# Nanobody substitutions against a Devosia TfoX/Sxy family protein

The target was a TfoX/Sxy family protein from unclassified Devosia: MSMAMQELLDRLDAIIPPSLVYSRKKMFGGTALMVRGHMALWVGKEGNILVRVGKSGLETALQHEGTSLMEMTGRTMGGFVLVSGDVLEDEETLAFWLQTGLASVQILPPK

The starting nanobody, numbered sequentially along its chain: DVQLQASGGGSVQAGGSLRLSCVASQNIFENNVSGWYRQVPGSQRERVALIYYTYIKYAGSVEGRFTISRDNAKNSIYLQMNNLKPEDSAVYYCRALPEGPYWGQGTQVTVSS

Backbone model:
């Protein structure tokens, strides 16, 4: 695990609501925060994150600094945004994206 | 159409205390990153404190002197400000994220030496 990823995961652990039931899952060279079987947030090696925002939240999310679409094989991952590590140094920004990912998963049925 | 109302500002001598209140028209502080900000005319708004569930973070300039708290039953957050200094003088605002189209009106804090 890279130092950037470990530091970001430690910061997230400090912010995560104490009552939240979640797990970590390694995937695609990073670490996903899983809530009720859904990926809420994924932390990359570079200290960036992928955040579930839902398709309806995508346009609004992309108005924020440091956001971009994540593409795989020329396809956009629907309902997710990539957030650059440099904006995540700000604790309010990190907390906001955690809130956003958790809120987006909360409306989904459990798996 | 959530409305935010900040209050509790006023004039106080250096070393004094004030308690700010921010009341929301709906329960938005329980599950949303929220906080207090301040602005001196002609300057950028400065983050003073933020709260999310049990996570709390202060600006270094106020740590140890200010305390943020939340009362979910009253749809409110508070800022207890102790040992006030002239450099704390500003208009104070409250917010919850994501930002809506409505702002709290702010409350003036004036600290005289």
């Amino acid at each position: 695990m890279s130092m950037a990823m470990q530091e970001l995961l430690d910061r997230l652990d400090a912010i995560i609501p104490p009552s939240l039931v979640y797990s970590r899952k390694k995937m695609f060279g990073g670490t996903a925060l899983m809530v009720r079987g859904h990926m809420a947030l994924w932390v990359g090696k570079e200290g960036n994150i992928l955040v579930r925002v839902g398709k309806s939240g995508l346009e609004t999310a992309l108005q924020h600094e440091g956001t971009s679409l994540m593409e795989m094989t020329g396809r956009t991952m629907g309902g997710f945004v990539l957030v650059s590590g440099d904006v995540l140094e700000d604790e309010e920004t990190l907390a906001f994206w955690l809130q956003t990912g958790l809120a987006s998963v909360q409306i989904l049925p459990p798996k | 159409d959530v409305q935010l109302q900040a209050s509790g500002g006023g004039s106080v001598q250096a070393g004094g205390s004030l308690r700010l209140s921010c009341v929301a028209s709906q329960n938005i502080f329980e599950n949303n990153v929220s906080g207090w900000y301040r602005q001196v005319p002609g300057s950028q708004r400065e983050r003073v404190a933020l709260i999310y569930y049990t996570y709390i973070k202060y600006a270094g300039s106020v740590e140890g002197r200010f305390t943020i708290s939340r009362d979910n039953a009253k749809n409110s957050i508070y800022l207890q400000m102790n040992n006030l200094k002239p450099e704390d003088s500003a208009v104070y605002y409250c917010r919850a994220l994501p930002e809506g189209p409505y702002w709290g009106q702010g409350t003036q804090v004036t600290v005289s030496s």

Every structure and binding effect described here was computed, and none was measured.

## Design 1: L97->P

L97->P was worth a look, because it was predicted to impair binding severely. In the starting design, the initial reference, this CDR3 leucine lay against target E92 and F96 and made a backbone hydrogen bond to target Q99. The variant had no reliable pose, perhaps because proline shortens the side chain's reach and lacks a backbone NH.

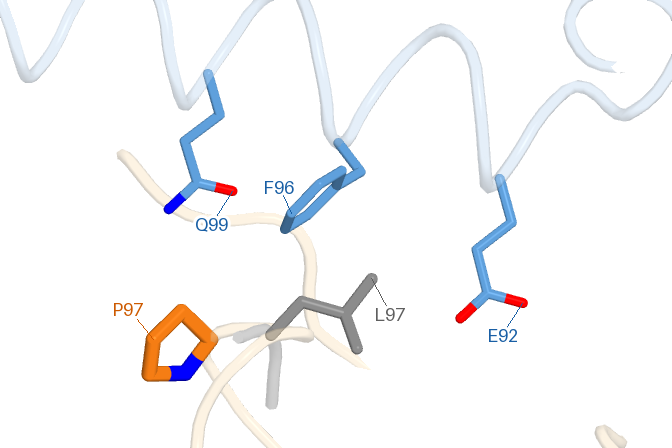
L97->P, with the old side chain in gray, the new one in orange and target E92, F96 and Q99 in blue. In every panel, a dashed line is a polar contact in that particular model; the text goes by what most predictions agree on, which may be fewer bonds.

## Design 2: P98->D

With P98->D, the binder was predicted to bind far less tightly. This CDR3 proline had only grazed target F96 and Q99, yet the variant could not be placed with confidence. A negative charge may have been unwelcome near an acidic site.

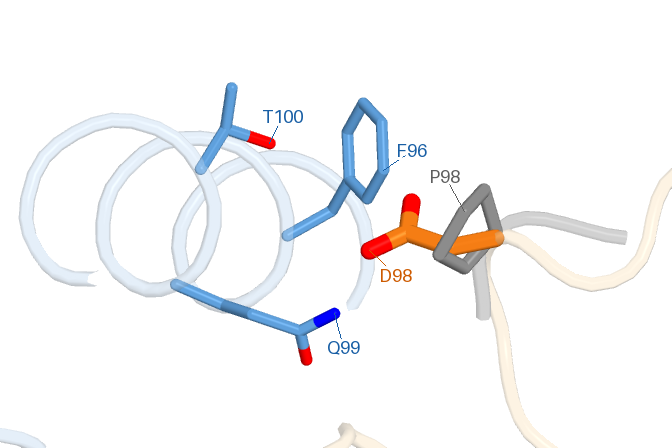
P98->D laid onto the reference pose, beside target F96, Q99 and T100.

## Design 3: V33->Q + L97->D

For the binder carrying V33->Q + L97->D, predicted association was strongly disfavored relative to the reference. V33 in CDR1 had rested on target A95 and Q99, while binder L97 covered target E92 and F96. Making both polar probably spoiled this packing, although no dependable pose emerged to show it.

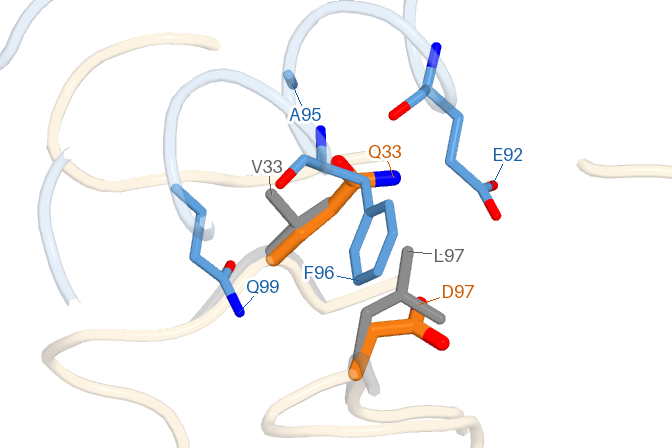
V33->Q + L97->D laid onto the reference pose, with target E92, A95, F96 and Q99.

## Design 4: P98->V

When P98->V was modeled, the complex was stabilized, and this design became the reference. Proline had brushed target F96 and Q99, whereas valine made no lasting contact, so the contacts did not explain the gain. Releasing proline's backbone constraint may have helped CDR3 settle, provided the replacement was nonpolar.

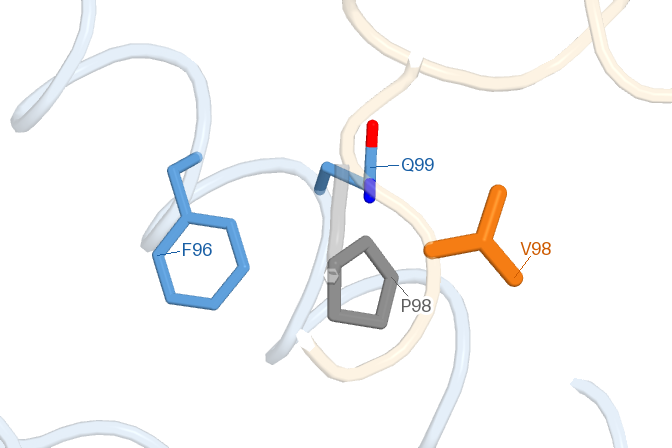
P98->V beside target F96 and Q99.

## Design 5: Y52->N + Y53->F

Y52->N + Y53->F merited a look, because it sharply impaired predicted binding. In CDR2, Y52 had spanned target I15, P17 and Q99, and Y53 had leaned on target P17. The variant's placement was uncertain. Losing the ring at binder position 52 was the larger chemical change, but neither substitution was tested alone.

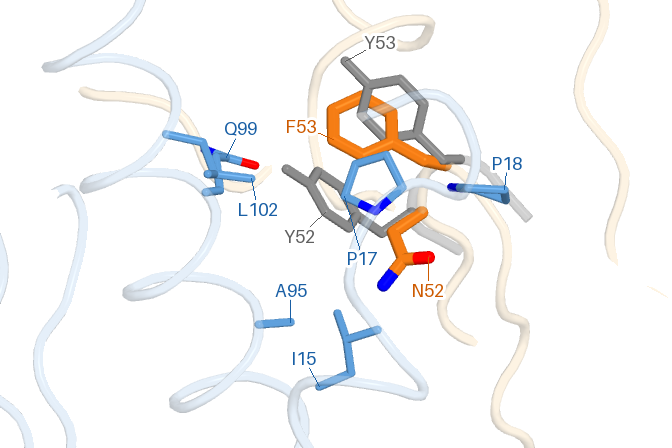
Y52->N + Y53->F laid onto the reference pose, near target I15, P17 and Q99.

## Design 6: T54->S + L97->P

With T54->S + L97->P, the modeled binder appeared to bind much less tightly and found no convincing pose. Serine removed a methyl group from CDR2's T54, which had touched target P18. The proline was the likelier cause, since it had been damaging alone.

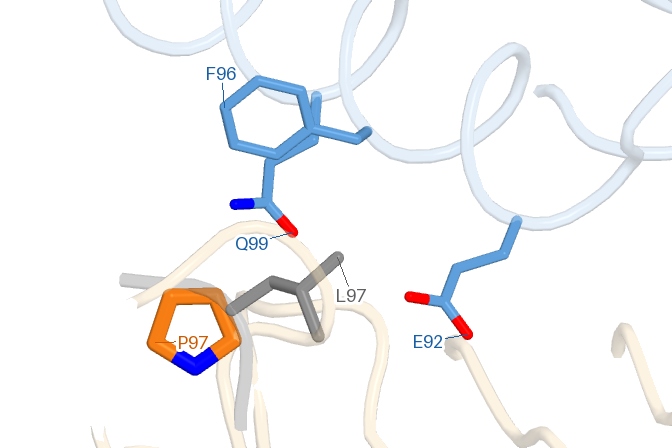
L97->P laid onto the reference pose, facing target E92, F96 and Q99.

## Design 7: L50->Y + Y52->I

For the binder carrying L50->Y + Y52->I, computed association was heavily disfavored. In CDR2, Y50 preserved leucine's contact with target E92, but I52 reached only target I15, giving up P17 and Q99. Binder V33 shifted from target Q99 to E92, and binder Y53 picked up target L102. Isoleucine seemed a poor stand-in for a broad ring, though the bulkier Y50 may also have contributed.

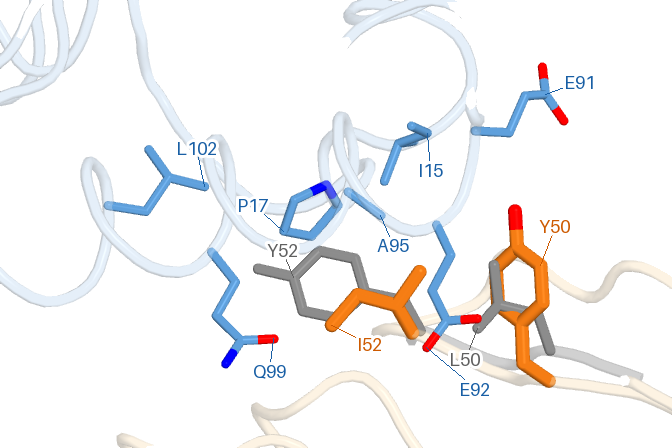
L50->Y + Y52->I among target I15, P17, E92 and Q99.

## Design 8: Y52->F

When Y52->F was modeled, the complex was destabilized. Phenylalanine stayed against target I15 and Q99 but lost P17, suggesting that tyrosine's hydroxyl added useful reach in this background. The reference kept Y52.

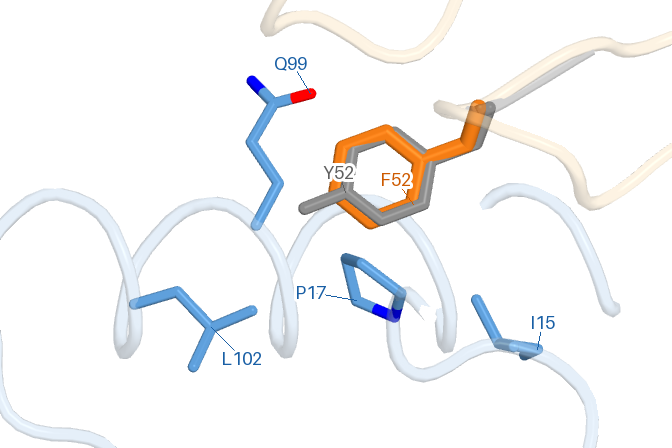
Y52->F with target I15, P17, Q99 and L102.

## Design 9: N31->Y + G100->L

N31->Y + G100->L deserved a look, because it improved predicted binding, and both substitutions joined V98 in the reference. Y31 in CDR1 only skimmed target Q99, as asparagine had. In CDR3, L100 reached target T60, where glycine had made no steady contact.

Binder L50 and Y55 also gained packing against target E91, and binder R95 against target E92. These additions plausibly helped, but neither substitution could be credited separately.

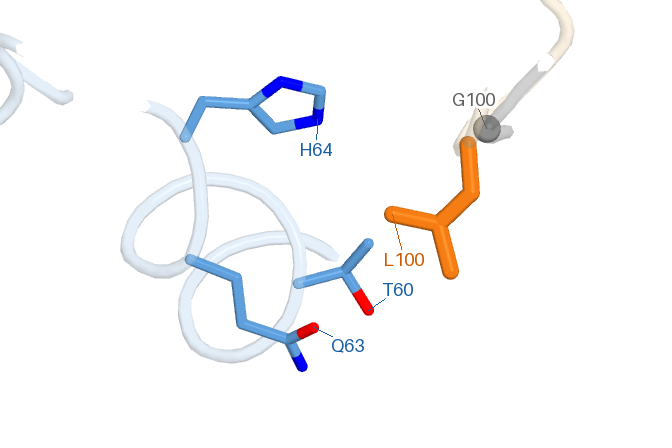
G100->L near target T60, Q63 and H64.

## Design 10: N32->L

With N32->L, the binder was expected to bind far less tightly. Leucine still touched target Q99 but could not replace the CDR1 asparagine's hydrogen bond to it, which suggested that the pairing of two amides mattered. The packing recently gained by binder L50, Y55 and R95 also disappeared, while framework Y37 and R47 gained contacts with target E92.

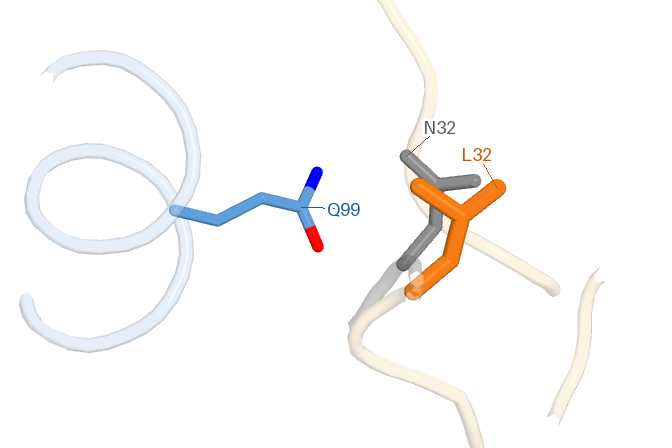
N32->L next to target Q99.

## Design 11: Y52->F + L100->R

For the binder carrying Y52->F + L100->R, predicted association was favored over the reference, and both substitutions were carried forward. This time F52 retained target I15, P17 and Q99. R100 lost leucine's contact with target T60 and found no regular partner, so the contacts left the gain unexplained. Since Y52->F alone had hurt in an earlier background, long-range attraction between arginine and the acidic target was one possibility.

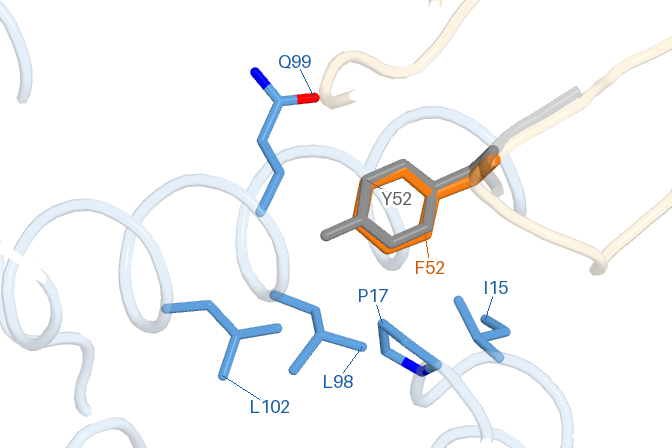
Y52->F among target I15, P17, L98 and Q99.

## Design 12: L97->S

When L97->S was modeled, the complex lost stability. Serine kept the backbone hydrogen bond to target Q99 but no longer covered target E92 and F96, pointing to a role for the side chain itself. Binder Y55 also lost packing against target E91, and a salt bridge gained between binder R47 and target E92 did not compensate.

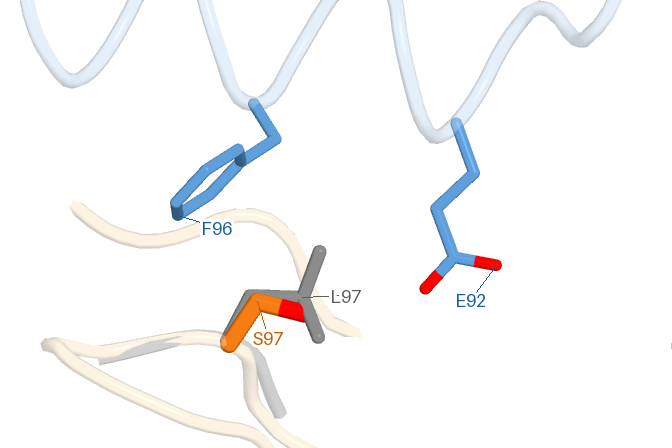
L97->S facing target E92 and F96.

## Design 13: T54->S + L97->P

T54->S + L97->P was worth another look on the updated reference, where it again greatly impaired predicted binding. Binder T54 had still touched target P18, and binder L97 target E92, F96 and Q99. No trustworthy pose emerged, so the intervening substitutions had not made this pair tolerable.

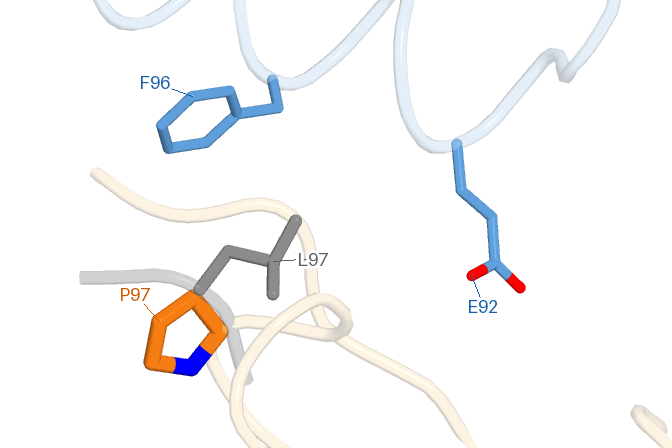
L97->P beside target E92 and F96.

## Design 14: L50->E + L97->I

With L50->E + L97->I, the modeled binder appeared to hold the target far more weakly, with no clear pose. Binder L50 had sat against target E91 and E92, where another glutamate would probably be repelled. Isoleucine's different branching at binder position 97 might also have fitted target E92 and F96 poorly.

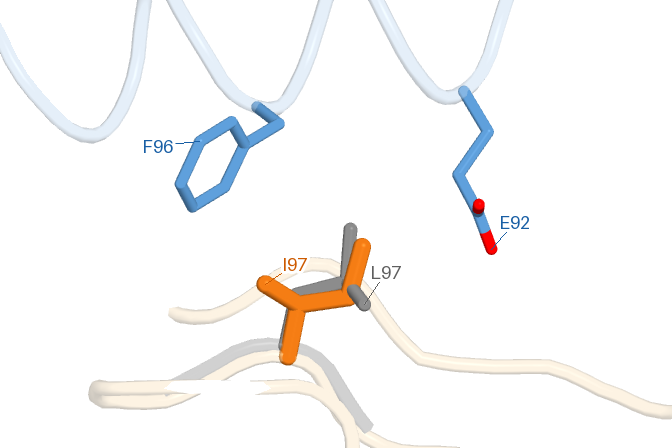
L97->I laid onto the reference pose, with target E92 and F96.

## Design 15: Y55->F + R95->W

For the binder carrying Y55->F + R95->W, computed association was strongly disfavored. Y55 in CDR2 had lain against target A14, I15 and E91 and hydrogen-bonded to that glutamate, while R95 in CDR3 had formed a salt bridge with target E92. Removing both the hydroxyl and the positive charge may explain why no reliable pose remained.

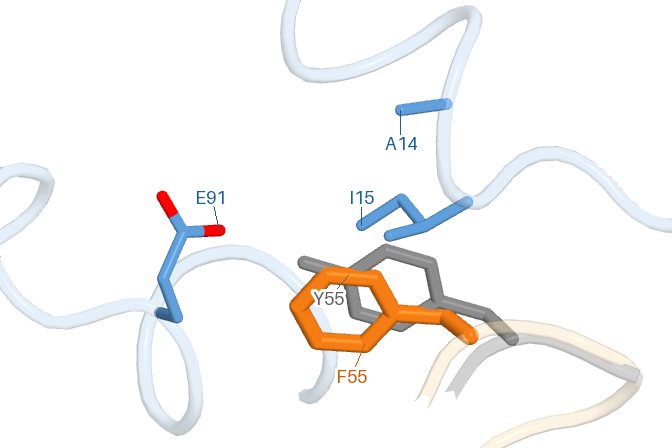
Y55->F near target A14, I15 and E91.

## Design 16: Y53->W + Y55->R

When Y53->W + Y55->R was modeled, the complex was greatly destabilized. W53 kept target P17 and added L102. R55 touched target I15 and hydrogen-bonded to the backbone of target A14, but abandoned E91. Binder N32 and F52 lost packing against target Q99 and I15, respectively. Despite new contacts from binder V33 and F52, the replacements seemed to disturb the fit.

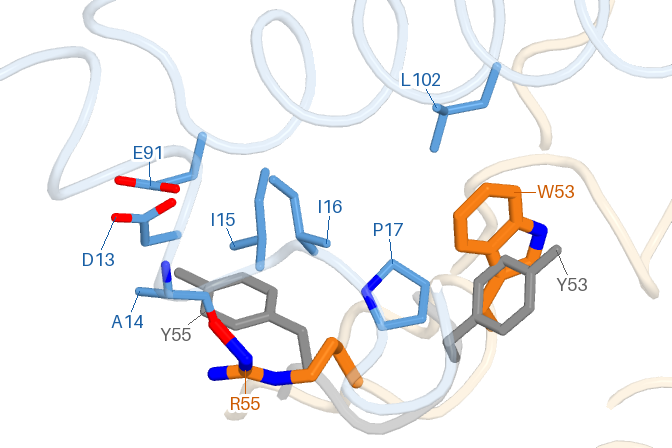
Y53->W + Y55->R among target A14, I15, P17, E91 and L102.

## Design 17: F52->Y + E99->Q

F52->Y + E99->Q merited a look, because it hardly moved predicted binding, and the reference stayed. Y52 covered target I15, P17 and Q99 just as phenylalanine had. The binder's own residue 99, in CDR3, went from grazing target T60 to making a backbone hydrogen bond with target H64. Binder V98 gained one with target Q99, while binder V33 traded packing there for target E92 and F96.

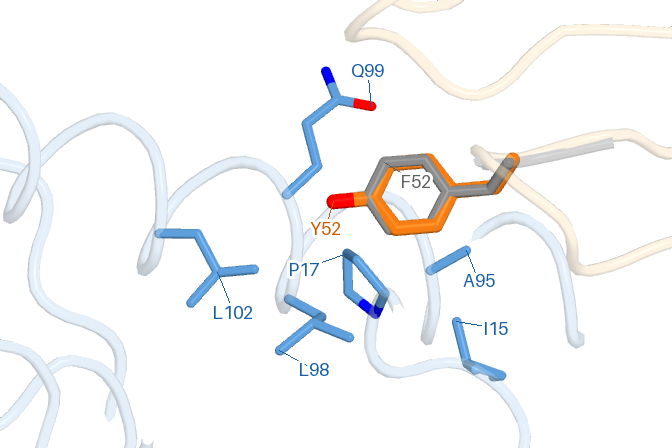
F52->Y with target I15, P17, A95 and Q99.

## Design 18: L97->K

With L97->K, the binder was predicted to bind about as tightly, and the reference kept leucine. Lysine preserved the packing against target E92 and F96 and the backbone hydrogen bond to target Q99, presumably because its long hydrocarbon stem could stand in for leucine. Binder V33 shifted as in the previous design.

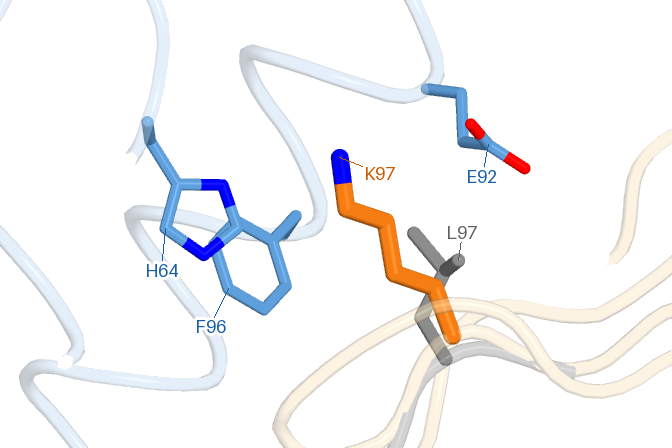
L97->K near target H64, E92 and F96.

## What the predictions favored

The best overall was design 11, carrying N31->Y + Y52->F + P98->V + G100->R and predicted to bind far better than the start: DVQLQASGGGSVQAGGSLRLSCVASQNIFEYNVSGWYRQVPGSQRERVALIFYTYIKYAGSVEGRFTISRDNAKNSIYLQMNNLKPEDSAVYYCRALVERPYWGQGTQVTVSS

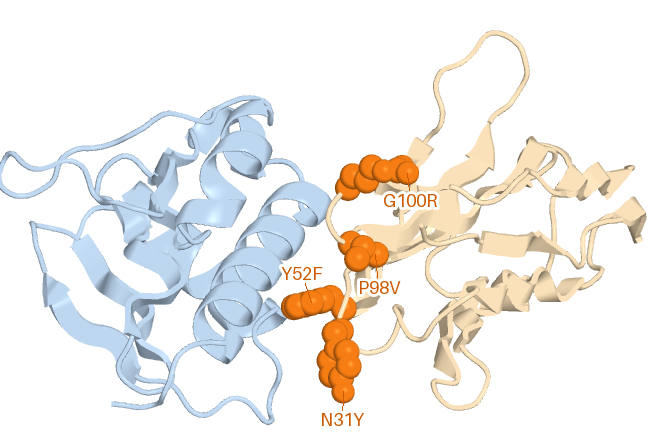
The whole final complex, with the target in pale blue, the binder in pale orange and side chains that differ from the start as orange spheres.

Its confidently modeled interface gave the target's acidic patch complementary partners. Binder R47 and R95 formed salt bridges with target D90 and E92, respectively, and the hydroxyl-bearing Y37 and Y55 hydrogen-bonded to target E92 and E91. Uncharged binder L50 rested against both glutamates.

Along the target helix bearing A95, F96 and Q99, the predictions favored a binder with a hydrogen-bonding amide at 32, a compact nonpolar valine at 33, and leucine or lysine for packing at 97. Near target I15, P17 and P18, they favored an aromatic ring at binder position 52, with Y53 and T54 retained. Valine at binder position 98 helped without steady contact, whereas Y31 and R100 were never tested alone.

The predictions argued against proline or serine at binder position 97, leucine at 32 and aspartate at 98. On the less direct evidence of paired substitutions, they also disfavored acidic residues at 50 or 97, losing the ring at 52, and replacing binder V33, Y55 or R95.